User: The target is a Spore coat protein U/FanG domain-containing protein: MCAASSAGAQSFAYSGNATLGVRVVIANLCSAGSAGAGSTAIAFGKLDFGTHASLSSALSGRGGAGQAGIRVQCAVGVPYRVVLGAGDNDAGPQRRLKGPSGAFVRYGLYSDASLSRPWTEAAPVARAGTGAEEVIPVYAAIEPQATPAAGVYRDTVKVTIQW

The starting design is an antibody Fv: VH: QVQLVESGGGVVQPGRSLRLSCAASGFTVSSYNMHWIRQSPGKGLEWVAIINAKFNIEYYADSVKGRFTISRDNSKNTLYLQMNSLRAEDTAVYYCAKSLGYGKDSLGYMDVWGQGTTVTVSS VL: DIQMTQSPSTLSTSVGDRVTITCRASQSVGDYLAWYQQKPGKAPKLLIYKASTLQSGVPSRFSGSGSGTEFTLTISSLQPDDFATYYCQQDSGEVTFGQGTKLEIK

Co-folded model of the target and the binder:
Amino acid sequence: MCAASSAGAQSFAYSGNATLGVRVVIANLCSAGSAGAGSTAIAFGKLDFGTHASLSSALSGRGGAGQAGIRVQCAVGVPYRVVLGAGDNDAGPQRRLKGPSGAFVRYGLYSDASLSRPWTEAAPVARAGTGAEEVIPVYAAIEPQATPAAGVYRDTVKVTIQW
Amino acid sequence: QVQLVESGGGVVQPGRSLRLSCAASGFTVSSYNMHWIRQSPGKGLEWVAIINAKFNIEYYADSVKGRFTISRDNSKNTLYLQMNSLRAEDTAVYYCAKSLGYGKDSLGYMDVWGQGTTVTVSS
Amino acid sequence: DIQMTQSPSTLSTSVGDRVTITCRASQSVGDYLAWYQQKPGKAPKLLIYKASTLQSGVPSRFSGSGSGTEFTLTISSLQPDDFATYYCQQDSGEVTFGQGTKLEIK
């Protein structure tokens, strides 16, 4: 539809007749978006444990609160699942951050602040749509382990929304 | 047989500090996720902090982050809440609570609560 | 934060009545929901967890149902000991509680 009104003067007032087509389509609908603009490798944001001198104590991370997180919008009552991949550096079910010279740091992702529900590839988070955008937080931990060589340790986790 | 007993509450002026204790018996504090929950008149129940059993990792409610510290002393089987820079809005009965379940299967439901200790912050 | 809204705020009822209290979440919490009972001057007592699982020692007249955003606590035949305030609590991320439903003698 393109409703346009042409006048001979230099000013154009947009007016015109348009038909309003009215229909309804009943479908299971979900949409998902990046939590942060400019996040190209992780569609839903970043989880950063910060800078540390050792791994003798556990470290925590949290995504999804505030600006970052997994954002999903599904129609009311539509079941959906959020699957977190094993990451690029896993050893079986164990996720790892990769650093210099092939050194690794083990880490876990969880769906709850109690760290009682590991968010593994085999254990997706299941929810039902509310019609509104939902923000699903991700909790992360690095357990105490041997301190590896200094450097930056990174991983990328694929997020899949299924409905 | 499983019991939690809080102590250390009192009346303090804004800006002051207070340390709450929670003595546990009948179970080992380090084996369960442990919580502090507070209840203020008219506001109902608010979760304050958790210390995770497996990782000894702490999470805090935004309203207390940076001011409160949860900790435990496993040799005394005791949980603590260090409360700094107290505000009038921190006035509440403070409960410690044990999570349902054991170790990594611990859930965020609280099956054992103490009797509570009252903190009043007033000028 | 996920807000939990209970209704009604206060319910006046009689011994023997069937009582229903509802809890609505601002986002889906799956089945990660608990119900607590609290009497004046006492700590809350866990009744139901994971939406419908009855805690050990809780009478069978209590039941829970629901998933996602809407949950119900039902007392099938109210007893005198059941007059209390009831709270729902979600655990799909960080714990939050409902504002409470006070159950009073009519």

How does it sit on the target?

Reply: All structures and binding outcomes here are computed predictions, not experimental measurements. Numbering is sequential along each chain; binder residues are marked heavy or light, and unmarked residues belong to the target.

Both chains meet the target loop from S111 to R117. Heavy N33 and heavy N52 hydrogen-bond to the S114 backbone, while heavy F55, heavy I57 and heavy Y59 gather around L115. Light G93 makes a backbone hydrogen bond with A113, and salt bridges join light D91 to R117 and light E94 to R62. Light S28 rests against the strand carrying R127.

User: What happens with heavy S31K/Y102T and light E94D?

Reply: Predicted binding is essentially unchanged, so the starting design remains the incumbent, the best so far. Neither heavy position holds a steady contact before or after. In CDR-L3, the shorter light D94 gives up the R62 salt bridge and Y139 packing, but its backbone hydrogen-bonds to Y139. That bridge appears dispensable.

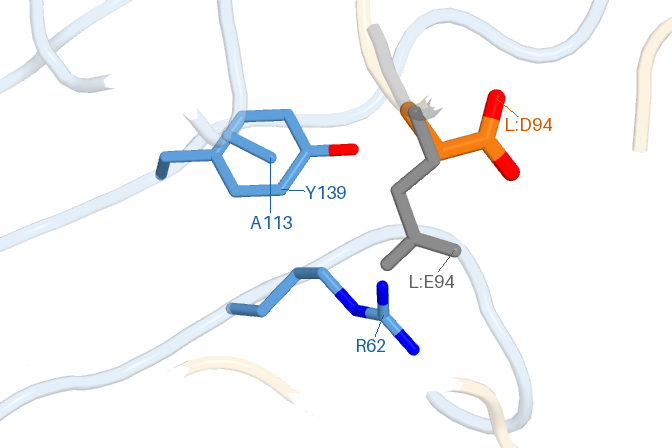
Light E94D, with the old side chain gray, the new one orange, and target R62, A113 and Y139 blue. In every panel, a dashed line is a polar contact in that particular model; the text follows the consensus of the predictions, so the two can differ.

User: And heavy Y59L with light S92Y/G93D?

Reply: This candidate is predicted to be severely damaging. Heavy Y59 ordinarily bonds to the G61 backbone and lies against A113, L115 and Y139; leucine lacks its hydroxyl. The light substitutions add bulk and charge where CDR-L3 approaches A113. The candidate cannot be placed reliably, so the cause stays open.

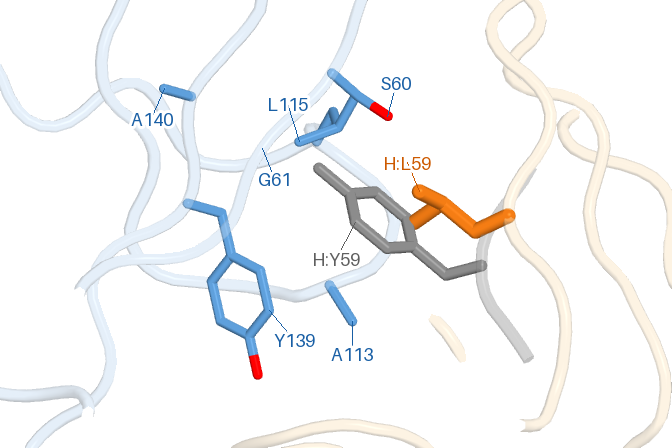
Heavy Y59L beside target G61, A113, L115 and Y139.

User: How about heavy F55L/I57G/G108F?

Reply: Computed binding goes down sharply. In the incumbent, heavy F55 and heavy I57 cover L115 and A141, while heavy G108 only grazes S114. Lost hydrophobic cover or crowding by the new phenylalanine could be responsible, but there is no trustworthy pose to tell them apart.

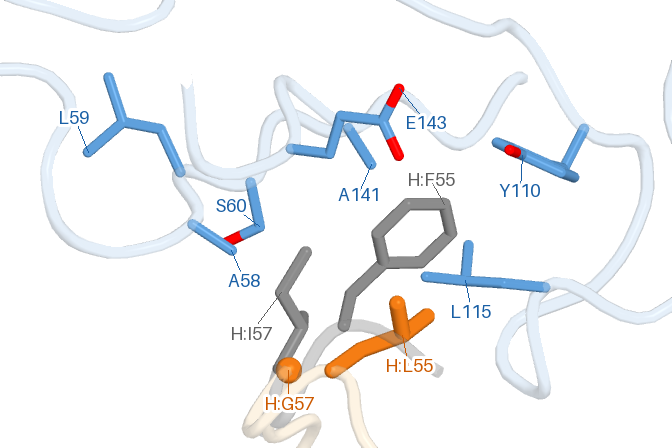
Heavy F55L/I57G laid onto the earlier design's pose, near target A58, Y110, L115 and A141.

User: What does heavy N52M with light D91E do?

Reply: Predicted affinity decreases greatly, and the binding geometry becomes uncertain. Methionine cannot reproduce the side-chain hydrogen bond from heavy N52 to S114. Glutamate keeps the charge of light D91, though its extra length may fit poorly between R117 and the like-charged D112.

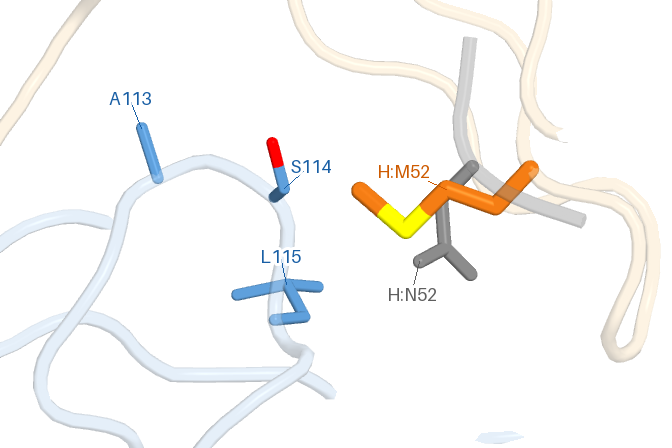
Heavy N52M with target A113, S114 and L115.

User: Suppose heavy Y59L is paired with light D91R?

Reply: The pair is computed to be highly unfavorable, with no dependable placement. Besides removing the tyrosine that bonds to G61, it turns the acidic partner of R117 into another arginine. Repulsion is plausible, although neither substitution is isolated.

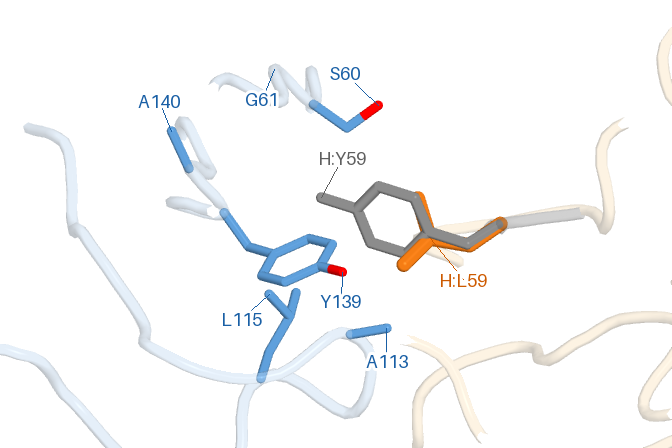
Heavy Y59L superposed on the earlier design's pose, near target G61, L115 and Y139.

User: What about heavy N33H and light G93S?

Reply: Predicted binding is reduced. Both original residues hydrogen-bond to the target loop's backbone, heavy N33 at S114 and light G93 at A113. Histidine and serine might disturb that close approach, but the modelled arrangement is too uncertain to show it.

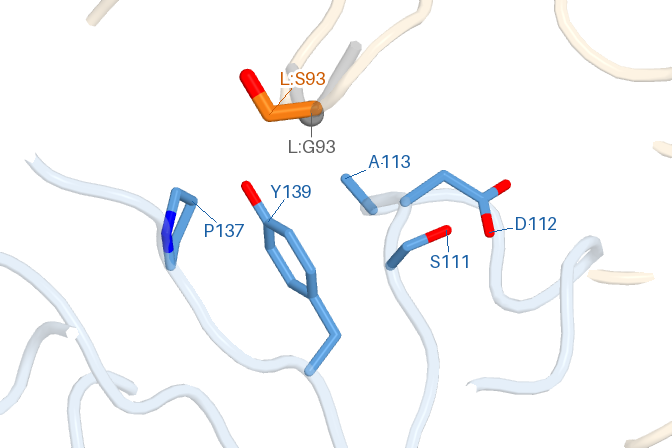
Light G93S near target D112, A113 and P137.

User: How does light S28D/E94D fare?

Reply: Predicted affinity increases greatly, and this candidate becomes the incumbent. In CDR-L1, light D28 keeps the contacts with R127 and A128 but drops a backbone bond to E134. Light D94 again trades the R62 bridge for a bond to Y139. Elsewhere, heavy E58 gains a backbone bond to S60, while heavy F55 leaves Y110 and L115.

Since light E94D already appears in a neutral candidate, light S28D is the likelier contributor. An acid beside R127 makes electrostatic sense, although no salt bridge is modelled.

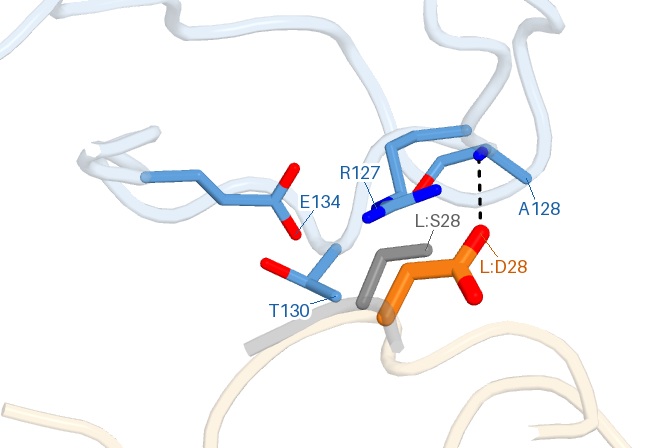
Light S28D among target R127, A128 and E134.

User: On that background, what about heavy F55L/L107S?

Reply: Computed binding goes down. Heavy L55 still touches E143, and heavy S107 adds hydrogen bonds to S114 and S116. However, the bonds from heavy N33 to S114 and heavy E58 to S60 disappear. With gains and losses mixed, the contacts offer no clear explanation.

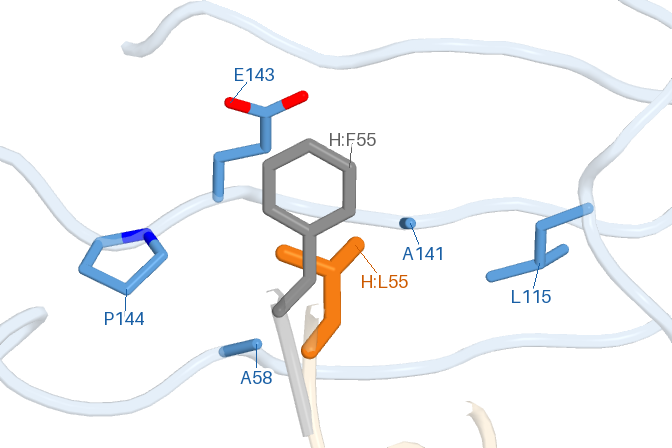
Heavy F55L facing target A141, E143 and P144.

User: And heavy F55W with light G93Y?

Reply: This is predicted to be advantageous, and both substitutions carry forward. The larger ring of heavy W55 extends beyond E143 to A58, A141 and P144. Light Y93 preserves the backbone bond to A113, adds packing against V125, R127, I136 and P137, and hydrogen-bonds to R127. Each aromatic seems to cover previously unused surface, so either could supply the gain.

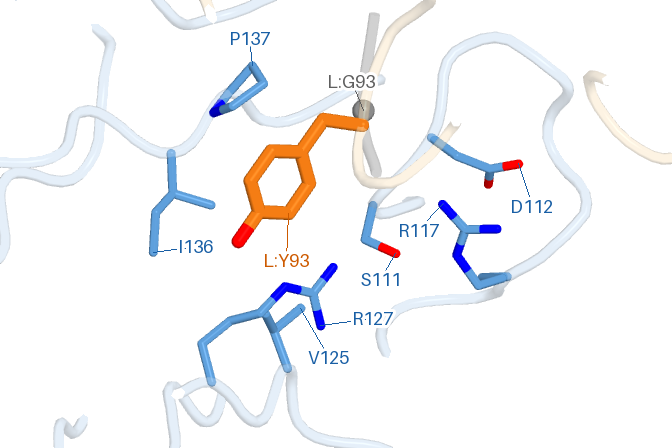
Light G93Y with target V125, R127, I136 and P137.

User: What comes of heavy Y102S/L107S with light D91S?

Reply: Predicted binding is improved, making this the new incumbent. In CDR-H3, heavy S107 hydrogen-bonds to S116, where leucine only brushes S114, and heavy S102 just reaches S116. Light S91 surrenders the salt bridge and backbone bond to R117, while heavy K104 settles against that arginine. Small polar residues may suit this polar stretch, but the credit cannot be divided.

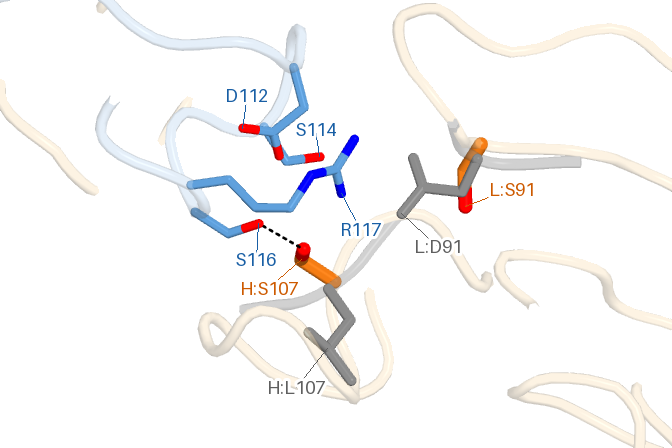
Light D91S and heavy L107S around target D112, S114, S116 and R117.

User: What is the effect of light Y93D/D94Y?

Reply: Predicted affinity decreases steeply. Light D93 forms a salt bridge with R62, and light Y94 lies against R62, A113 and Y139. Yet the contacts of light Y93 with V125, R127 and I136 vanish, as do its A113 backbone bond and the bridge from heavy D62 to R62. A tyrosine one position along apparently cannot compensate.

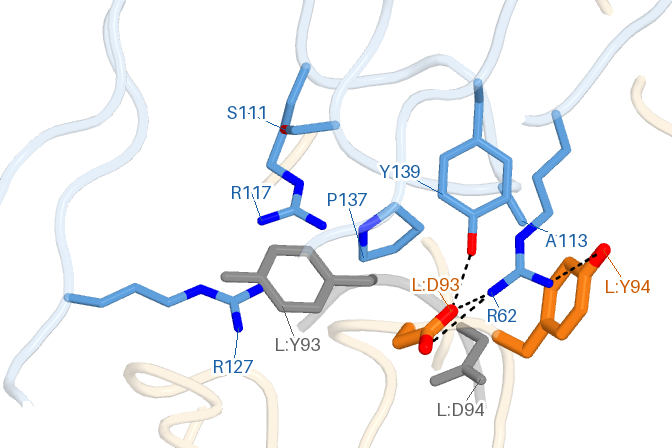
Light Y93D/D94Y near target R62, A113, R127 and Y139.

User: How about heavy Y59L with light Y93W?

Reply: The combination is computed to be strongly unfavorable. Light W93 covers much the same patch as tyrosine but lacks the R127 hydrogen bond. Heavy L59 retains A113 and L115, losing contact with S60, R62 and Y139 and bonds to the G61 and A140 backbones. Hydrophobic contact alone may be insufficient at one or both sites.

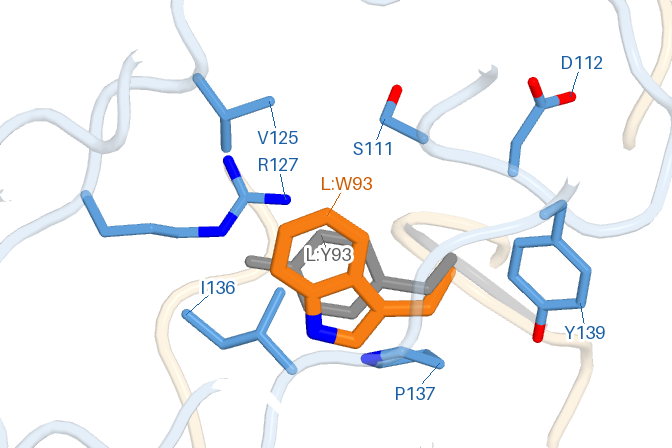
Light Y93W beside target V125, R127, I136 and P137.

User: What follows from heavy G103A and light D28T?

Reply: Computed binding goes down markedly. Light T28 still leans on R127 but loses the hydrogen bonds to R127 and A128, along with the negative charge. Heavy A103 loses a glancing contact with S116, and neighboring heavy K104 leaves R117. Either loop could account for the decline.

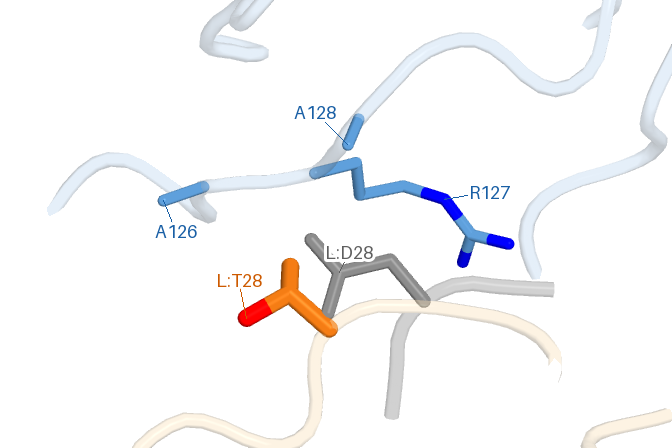
Light D28T next to target R127 and A128.

User: And heavy I50L/Y59Q?

Reply: These are predicted to be tolerated, with no real change, so the incumbent stays. Heavy L50 touches A113 as well as S114. Heavy Q59 sheds most of the tyrosine's contacts but hydrogen-bonds to the A113 backbone. The ring therefore seems replaceable here, perhaps because glutamine still bonds to the target's backbone, or because heavy L50 compensates.

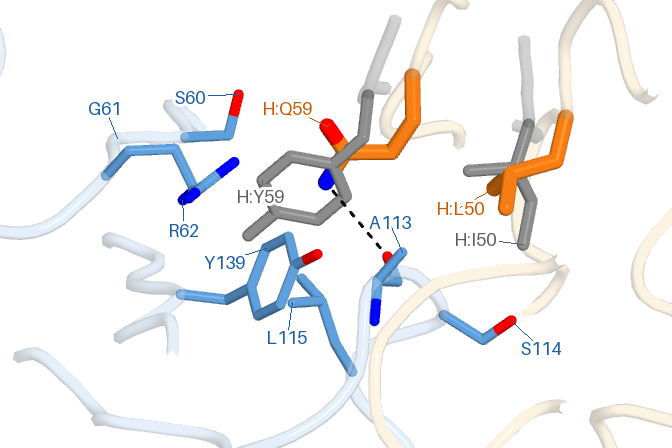
Heavy I50L/Y59Q with target G61, A113, S114 and Y139.

User: What does heavy G103K/K104A change?

Reply: Predicted binding is about the same, and neither substitution is kept. Heavy K103 skims S116 as glycine does, and heavy A104 maintains the packing against R117. That contact apparently needs neither lysine's length nor its charge.

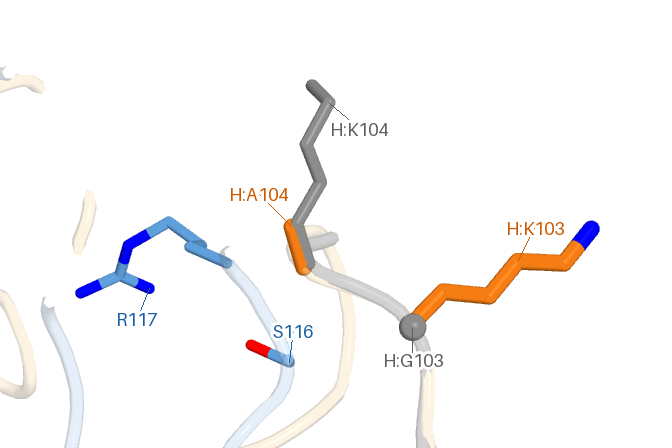
Heavy G103K/K104A alongside target S116 and R117.

User: How does heavy Y59V with light Y32F/Y93I do?

Reply: It is predicted to be very damaging. Heavy V59 holds only A113 and makes no hydrogen bonds to the target. Light I93 keeps the A113 backbone bond and touches P137 and Y139, but misses V125, R127 and I136. Light F32 preserves the R117 packing, which makes the smaller, branched replacements the likelier causes.

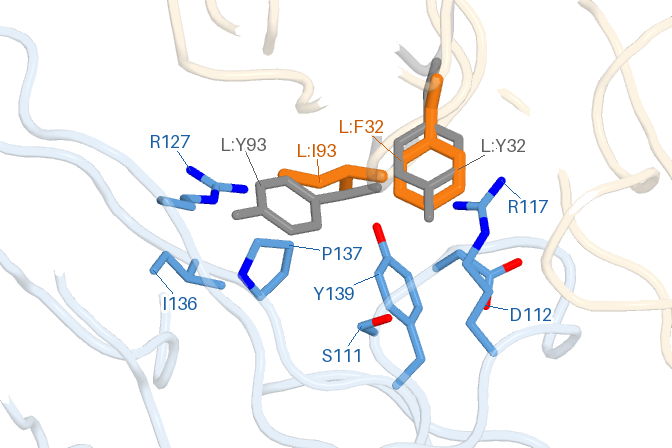
Light Y32F/Y93I near target R117, R127, P137 and Y139.

User: What about heavy W55F with light D28S?

Reply: Predicted binding is reduced by this return to the starting residues. Heavy F55 exchanges A141 and P144 for Y110 and L115. Light S28 regains a backbone bond to E134 but loses those to R127 and A128. This supports retaining tryptophan and aspartate together, without separating their effects.

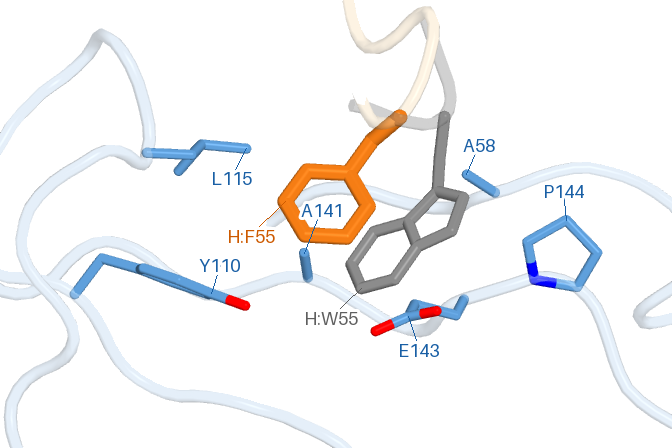
Heavy W55F among target Y110, L115, A141, E143 and P144.

User: Which design is best overall?

Reply: The incumbent carrying heavy F55W/Y102S/L107S and light S28D/D91S/G93Y/E94D. Its predicted binding is greatly improved over the start, and its interface is modelled with confidence.

Its sequence is: VH: QVQLVESGGGVVQPGRSLRLSCAASGFTVSSYNMHWIRQSPGKGLEWVAIINAKWNIEYYADSVKGRFTISRDNSKNTLYLQMNSLRAEDTAVYYCAKSLGSGKDSSGYMDVWGQGTTVTVSS VL: DIQMTQSPSTLSTSVGDRVTITCRASQDVGDYLAWYQQKPGKAPKLLIYKASTLQSGVPSRFSGSGSGTEFTLTISSLQPDDFATYYCQQSSYDVTFGQGTKLEIK

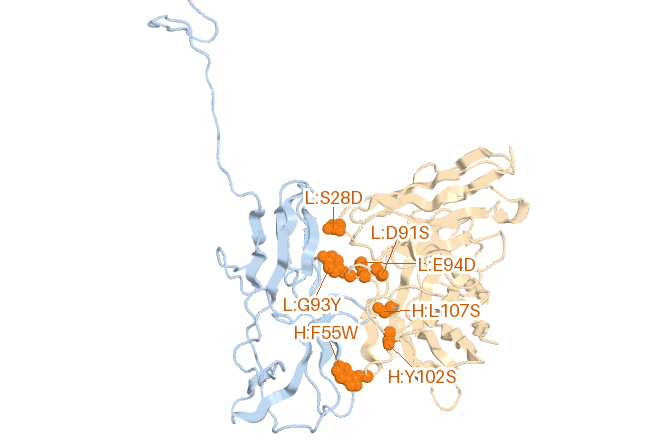
The whole final complex, with the target pale blue, the binder pale orange, and side chains differing from the start as orange spheres.

User: What does this target want from a binder?

Reply: The predictions favor a hold on the A113 to R117 loop, supported on both sides, though every preference is inferred from combined substitutions. Around R127, they favor aspartate at light 28 and tyrosine at light 93, which joins a hydrogen bond with cover over V125, I136 and P137.

In CDR-H2, they favor tryptophan at heavy 55 against A141, E143 and P144, hydrophobic heavy I57 against L115, and side chains able to bond to the target's backbone at heavy 52 and heavy 59. Near S116 and R117, serines at heavy 102, heavy 107 and light 91 are favorable as a set.

The predictions argue against leucine or valine at heavy 59, shrinking heavy 55 and heavy 57, replacing light D28 or light Y93, and long charged residues at light 91. The starting salt bridges from CDR-L3 appear expendable; broad packing combined with well-placed hydrogen bonds seems to matter more.